Interviewer: The target is a flavin reductase family protein from Micromonospora, represented by this sequence: MRQPPAAVDTTLSPAAFRDAMTRFAATVTVVTTGAAEQPVGCTATSVLSISADPPSIGVSFDFGSRTLRAILDAGTFAVNVLARGQWALCARFATGAPQHRFDDVPIEHRYGVPLLTQAASSVVCRVLGTAPLLDHTLVIGQVLHAEAGTGEGPLVSYDRQPHRLLRELP

The starting design is a 65-residue minibinder: MTEEEAARLLFFQEPYNPDRWRVRFAYRGREYSFLVPKEMVIEIGNPAIQREVQRLAREAVEAAR

Predicted starting complex, target first:
């Protein structure tokens, strides 16, 4: 087995890493939780399928995330796949003031969580567990319900720009 | 116990005890677990909490010997 050379400590800068990640085309989602009178949510592009049995997904949050704290407190959350035309919500739920994130955003409170009714689709999860990893927590949720929203989608993020999917012709 | 031998800790909500979560981990091919208060899970980003969870993990390994 070959020993690494003396440059083994060299790593990609955080800025270069973030830049590289922009080329990973991703579905844009907003994760929501909390009571009807105090909904909480943030943008997530880190949603992954974990298992079909039980049906489960993972979502990663930094330790300081207000949405993470609300998810763990409530024990439930929704993942709302943003629709075409909802790009403004991507920035709003990523960096906008928490108290204004839901201003003029149509929501309904169903299955114990707020859902973005104009999203392309939503899944509702019960928290199964967490895995703290570095400076983030991976939340594992069991999917209890899935429904289509009214929006056409999905919204895709690529190279820091909004995209939509087009079917490739054969 | 070296850092390479320490397992990553996983946290699971207890189905019949809403104020407690179960921490599970593997160490040298064996599985261990112990209970923590829900607040410890919520505050896991706090380094003092991380140290306390790791201390409890070491105690769980020692208690099984």

Where do the two meet?

Designer: Along a target strand and the helix beside it. Binder Phe11 and Gln13 form backbone hydrogen bonds with target Thr130 and Leu128, respectively. Binder Trp21 and Ile42 rest against target Leu72, and binder Ile44 against target Phe63 and Pro132. Binder Lys38 and Glu43 engage Asp73 and Arg69 on the target helix. These structures and all the outcomes are computed predictions, with nothing measured.

Interviewer: What happens with phenylalanine in place of Leu9 and asparagine in place of Ile44, both in binder loops?

Designer: The variant ranks lower than the start and cannot be placed reliably on the target. Leu9 only grazes target Ala131 and Pro132, whereas Ile44 covers Phe63 and Pro132. A polar amide may suit that nonpolar patch poorly, but the two substitutions cannot be judged separately.

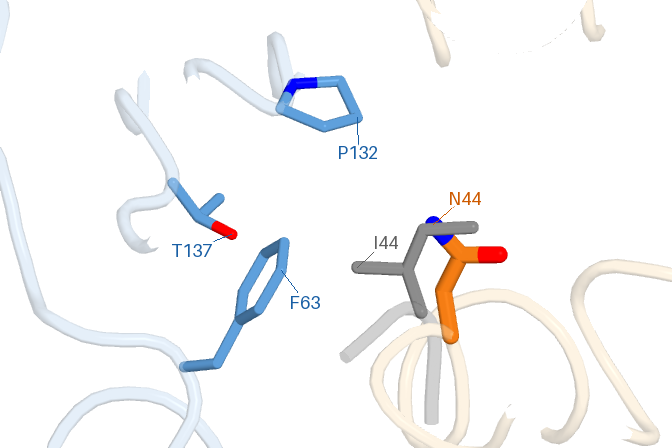
Asparagine in place of binder Ile44, with the old side chain gray, the new one orange, and target Phe63, Pro132 and Thr137 blue. Throughout, dashed lines are the polar contacts of just the one model drawn; some don't hold up in repeat predictions, and the text doesn't count them.

Interviewer: And arginine in place of Phe11, in the binder's early loop?

Designer: The predicted effect is positive, so this becomes the working design. Arginine still contacts target Pro132, but the backbone bond to target Thr130 passes to binder Gln13, which releases Leu128. Binder Phe12 settles onto target Gly129 and Thr130, while binder Leu10 leaves Ala131 and Trp21 leaves Val127. The gain may owe more to this shifted strand pairing than to the charge.

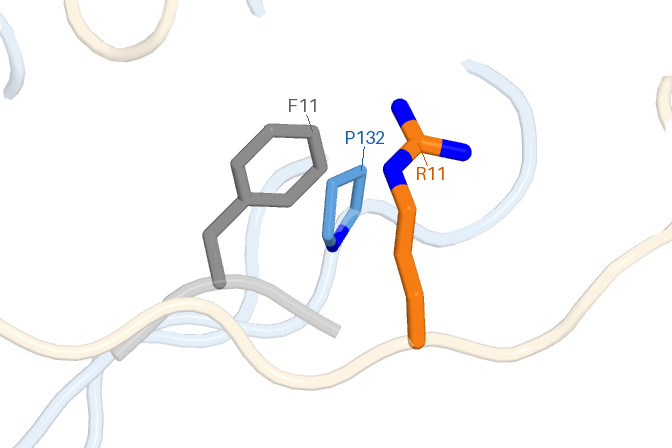
Arginine in place of binder Phe11 beside target Pro132, with the old binder laid onto the new pose.

Interviewer: What about aspartate in place of Gln13 with lysine in place of Pro15, in the binder's first strand?

Designer: That is a far poorer predicted binder, with no dependable placement. Gln13 has backbone and additional hydrogen bonding to target Thr130 and touches Pro132, while Pro15 skims Val127 through Gly129. Aspartate is a poor strand former and removing proline frees the backbone, so either could be responsible.

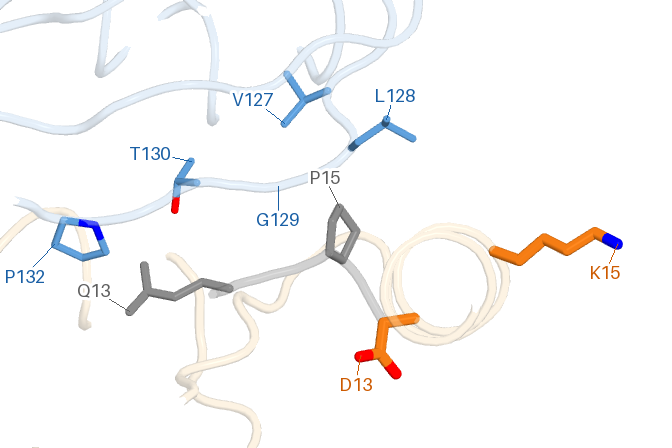
Aspartate and lysine in place of binder Gln13 and Pro15, laid onto the earlier pose beside target Val127 through Thr130 and Pro132.

Interviewer: Between those positions, how does arginine in place of Glu14 fare?

Designer: It is computed to be strongly unfavorable, and the binding geometry becomes uncertain. Glu14 only brushes target Leu128 and Gly129, so its contacts don't explain this. Charge reversal or added bulk might.

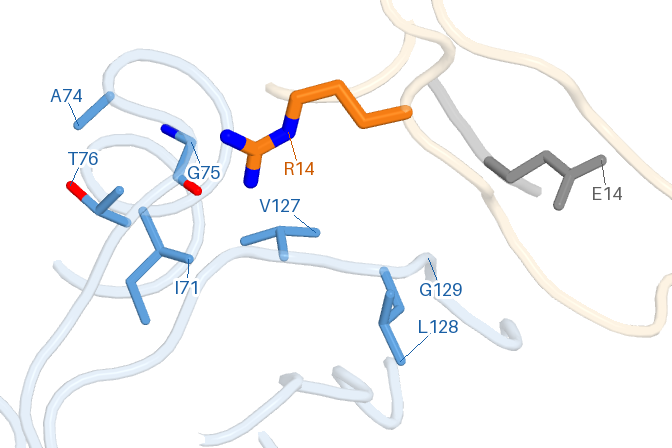
Arginine in place of binder Glu14, laid onto the earlier pose near target Ile71, Val127, Leu128 and Gly129.

Interviewer: And arginine in place of binder Pro15, alone?

Designer: It ranks far lower, again without a trustworthy pose. Proline makes only glancing contact with target Val127 through Gly129, so its value may lie in shaping the binder strand. A long, positive side chain may also fit poorly here.

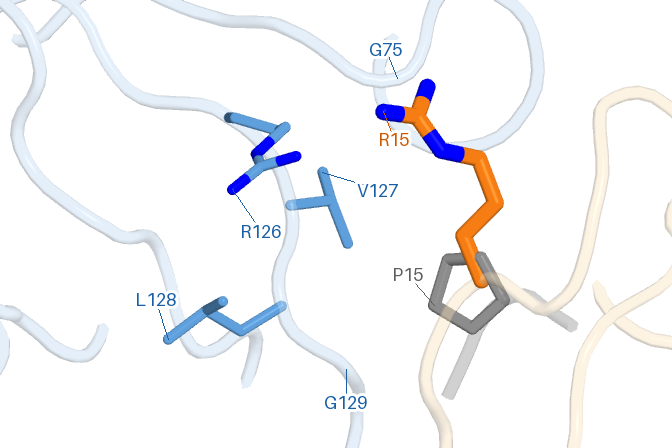
Arginine in place of binder Pro15, laid onto the earlier pose near target Gly75 and Arg126 through Gly129.

Interviewer: What does tyrosine in place of binder Gln13 do?

Designer: It is expected to enhance affinity, and joins Arg11 in the working design. The backbone bond to target Thr130 and the Pro132 contact survive, while glutamine's additional hydrogen bond gives way to packing against Thr130. An aromatic ring suits a strand and probably covers this surface better, although binder Arg11 loses Pro132 and Trp21 loses Thr130.

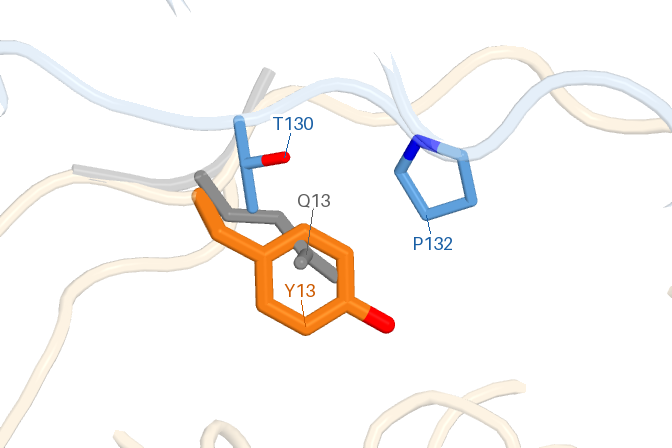
Tyrosine in place of binder Gln13, with target Thr130 and Pro132.

Interviewer: In the loop after the binder's second helix, what about lysine in place of Gly45?

Designer: The predicted effect is strongly negative. Lysine lies against target Phe63, which glycine scarcely reaches, but binder Tyr13, Ile42 and Ile44 lose their packing against target Thr130, Leu72 and Pro132, respectively. Making room for a side chain seems to disturb the wider fit.

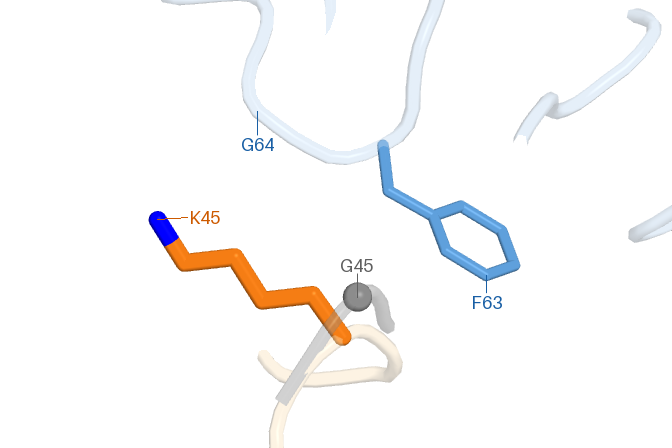
Lysine in place of binder Gly45, with target Phe63 and Gly64.

Interviewer: Suppose the binder has isoleucine in place of Leu10 and glutamate in place of Pro15?

Designer: That variant ranks far lower, and no convincing complex emerges. Leu10 lightly touches target Pro132 and Leu133, and Pro15 is similarly peripheral. Variants with either charge at position 15 fare badly, which suggests proline itself matters, though isoleucine could contribute here.

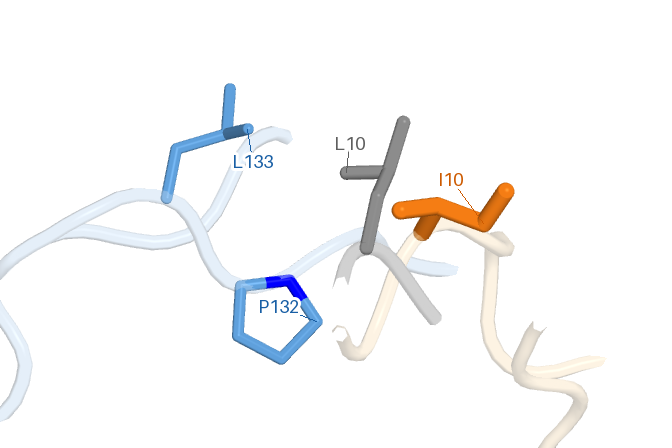
Isoleucine in place of binder Leu10, laid onto the earlier pose beside target Pro132 and Leu133.

Interviewer: How about glycine in place of binder Glu14?

Designer: It is expected to reduce affinity. The faint contact with target Leu128 and Gly129 persists, and binder Trp21 gains Leu72 and Thr130. However, binder Tyr13 stops packing against Thr130, as do Lys38 and Ile42 against target Asp73. Glycine's flexibility may loosen the strand.

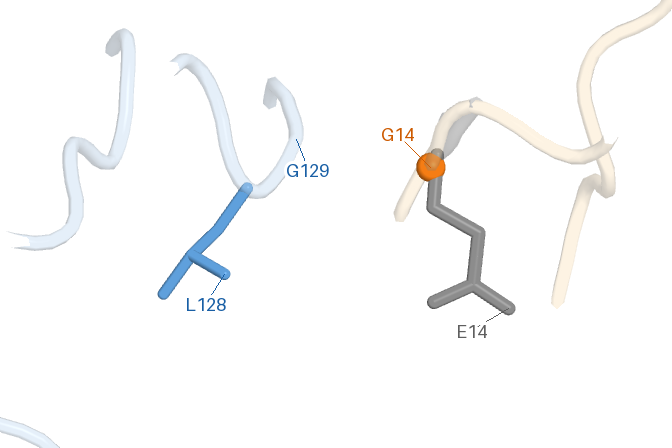
Glycine in place of binder Glu14, with target Leu128 and Gly129.

Interviewer: And methionine in place of binder Gly45?

Designer: It is a much poorer predicted binder. Glycine sits just within reach of target Phe63, while the methionine variant has no reliable pose. Since both charged and nonpolar replacements do badly, this loop probably needs glycine's small size or backbone freedom.

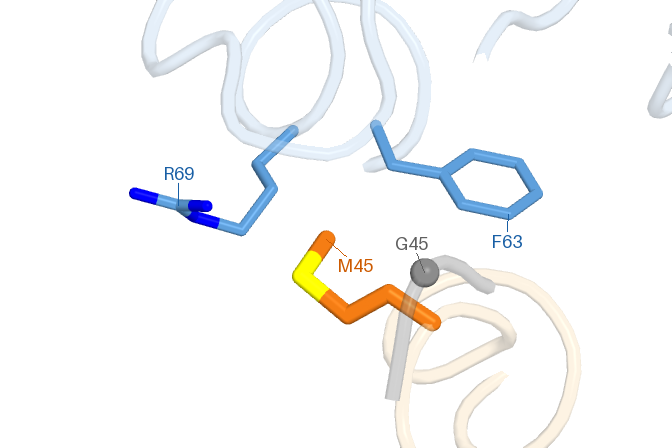
Methionine in place of binder Gly45, with target Phe63 and Arg69.

Interviewer: Within the binder's second helix, what comes of alanine in place of Val41?

Designer: It is computed to be highly unfavorable. Both residues only graze target Leu72, and the lost packing of binder Tyr13 against Thr130 hardly explains so large a drop. Valine may support the binder's own fold.

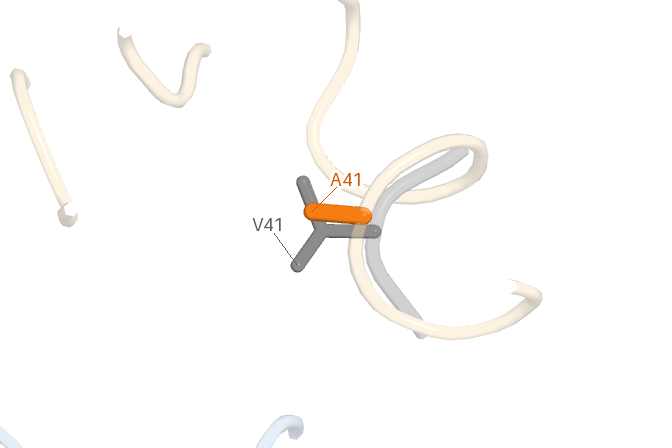
Alanine in place of binder Val41, with no target residue close enough to be drawn.

Interviewer: Next door, what about proline in place of Ile42?

Designer: Predicted affinity falls sharply. Ile42 rests against target Leu72 and Asp73, and with proline the binder's position is unresolved. Proline removes much of that side-chain surface and lacks the backbone hydrogen used in helical bonding, so both packing and helix shape may suffer.

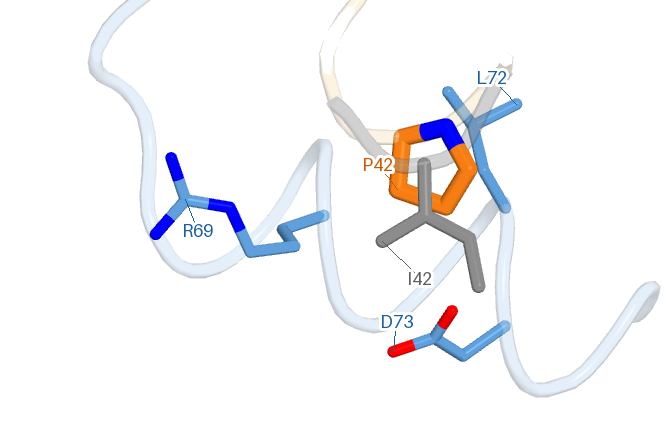
Proline in place of binder Ile42, with target Arg69, Leu72 and Asp73.

Interviewer: Back in the binder's early loop, what about phenylalanine in place of both Leu10 and Arg11?

Designer: The pair ranks higher and enters the working design. Phe10 lies against target Leu133, which leucine only brushed, and binder Trp21 regains Leu72. Position 11, restored to its starting residue, stays in marginal contact with target Thr130 through Pro132. The new nonpolar contact is a plausible cause, but this variant doesn't isolate it.

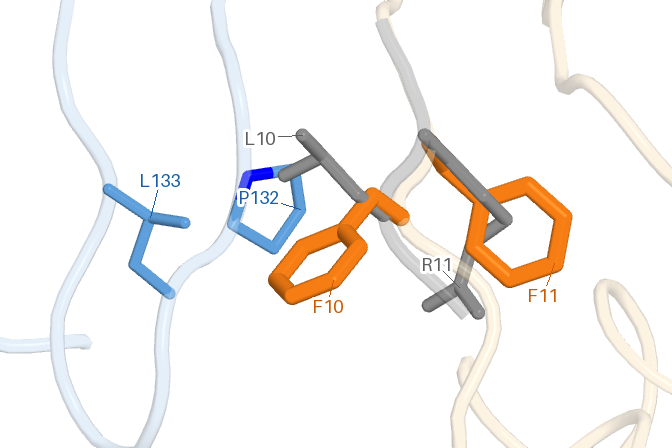
Phenylalanine in place of binder Leu10 and Arg11, with target Pro132 and Leu133.

Interviewer: What follows from tryptophan in place of binder Val41 with leucine in place of Ile42?

Designer: The predicted effect is strongly negative, leaving no credible placement. In the working design, Val41 skims target Leu72, while Ile42 fits against Arg69, Leu72 and Asp73. Tryptophan may crowd the helix, or leucine's different branching may spoil that fit.

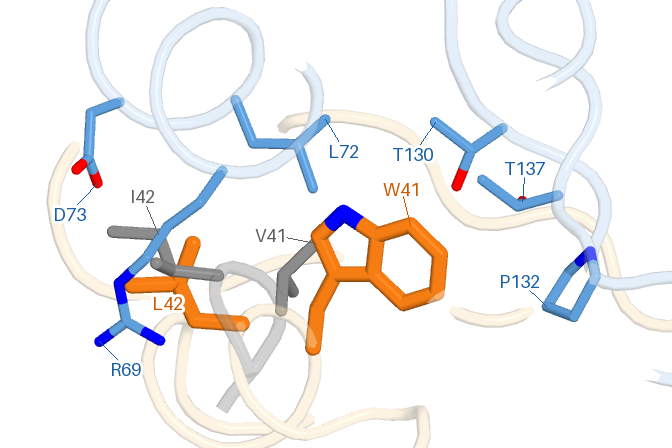
Tryptophan and leucine in place of binder Val41 and Ile42, with target residues including Arg69, Leu72 and Asp73.

Interviewer: And glutamine in place of binder Ile44?

Designer: That is a poorer predicted binder. Glutamine hydrogen-bonds to target Thr130 and Thr137 and retains Pro132, and binder Phe12 gains target Ile140. But the Phe63 contact disappears, along with binder Tyr13's packing against Thr130 and Ile42's against Leu72 and Asp73. The new hydrogen bonds apparently don't repay the lost packing, consistent with the earlier asparagine variant.

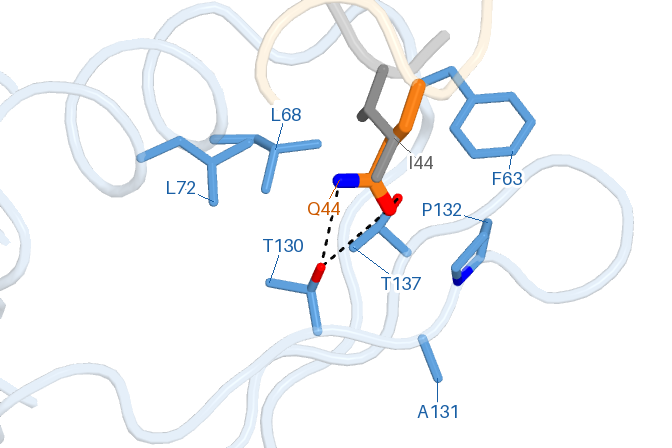
Glutamine in place of binder Ile44, with target residues including Phe63, Thr130, Pro132 and Thr137.

Interviewer: What about phenylalanine in place of binder Tyr13?

Designer: It is computed to be unfavorable. The backbone bond and target Pro132 contact remain, but the ring no longer lies against Thr130. Binder Lys38 loses its salt bridge and packing with target Asp73, and Ile42 also leaves Asp73. Binder Trp21 gains Thr130 and Lys38 bonds to the Leu72 backbone, evidently without compensating. Tyrosine's hydroxyl may help seat the ring.

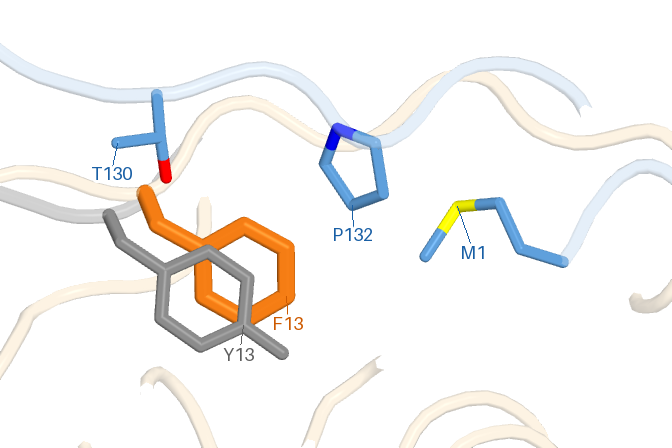
Phenylalanine in place of binder Tyr13, with target Met1, Thr130 and Pro132.

Interviewer: In the binder's third helix, how does histidine in place of Gln50 fare?

Designer: The predicted effect is about neutral, so the working design keeps glutamine. Histidine makes fuller contact with target Phe63, but that added contact seems to contribute little.

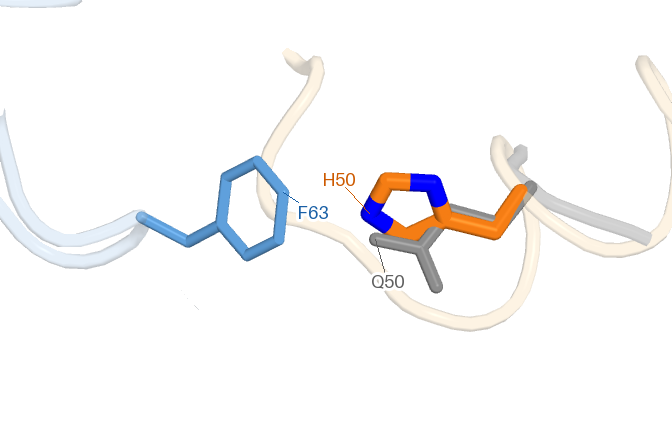
Histidine in place of binder Gln50, with target Phe63.

Interviewer: And asparagine in place of binder Phe10?

Designer: It ranks lower. The contact with target Leu133 goes, and asparagine finds no lasting partner, although binder Phe12 gains Ala131. This supports the inference that a large nonpolar side chain is useful at position 10.

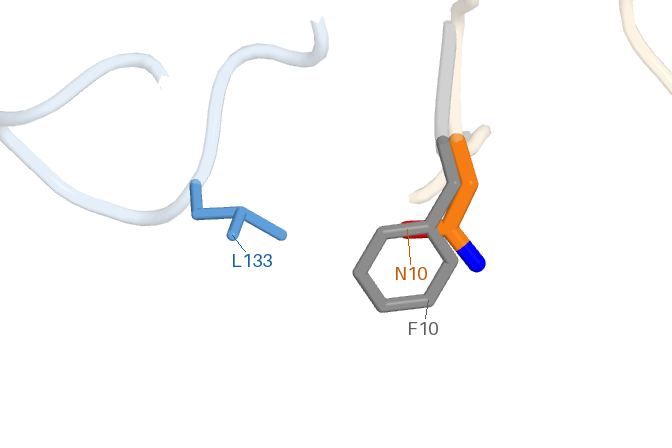
Asparagine in place of binder Phe10, with target Leu133.

Interviewer: Which design comes out best overall?

Designer: The one with phenylalanine in place of Leu10 and tyrosine in place of Gln13, with position 11 back at phenylalanine. It ranks far higher than the start, and its interface is predicted with confidence. Its sequence is: MTEEEAARLFFFYEPYNPDRWRVRFAYRGREYSFLVPKEMVIEIGNPAIQREVQRLAREAVEAAR

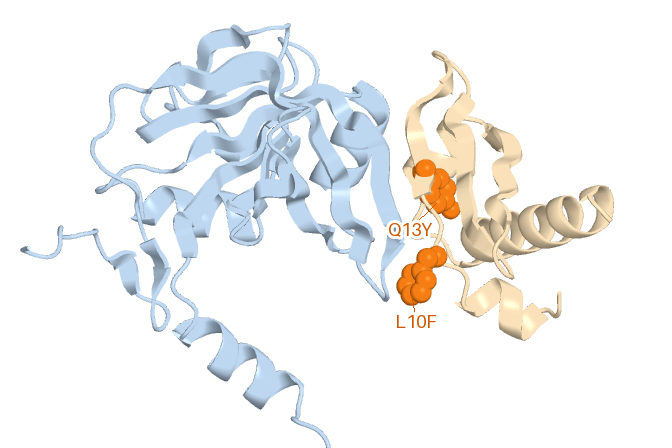
The whole final complex, with the target pale blue, the binder pale orange, and the side chains that differ from the start as orange spheres.

Interviewer: So what does this target want from a binder?

Designer: The predictions favor a binder strand paired with the backbone of target Thr130, with aromatic side chains in and beside it. Binder Phe10 covers target Leu133, Phe12 covers Gly129 and Thr130, and Tyr13, preferred to glutamine or phenylalanine, covers Thr130 and Pro132.

They also favor branched nonpolar residues, with binder Ile42 against the target helix and Ile44 against Phe63 and Pro132. Binder Trp21 meets target Leu72, while Lys38 and Glu43 form salt bridges with target Asp73 and Arg69, though no substitution tests those binder residues.

Finally, the predictions favor keeping binder Glu14, Pro15, Val41 and Gly45, despite how little they touch the target. They argue against polar amides at positions 10 and 44, proline at 42, and new contacts that cost the packing around Ile42 and Ile44.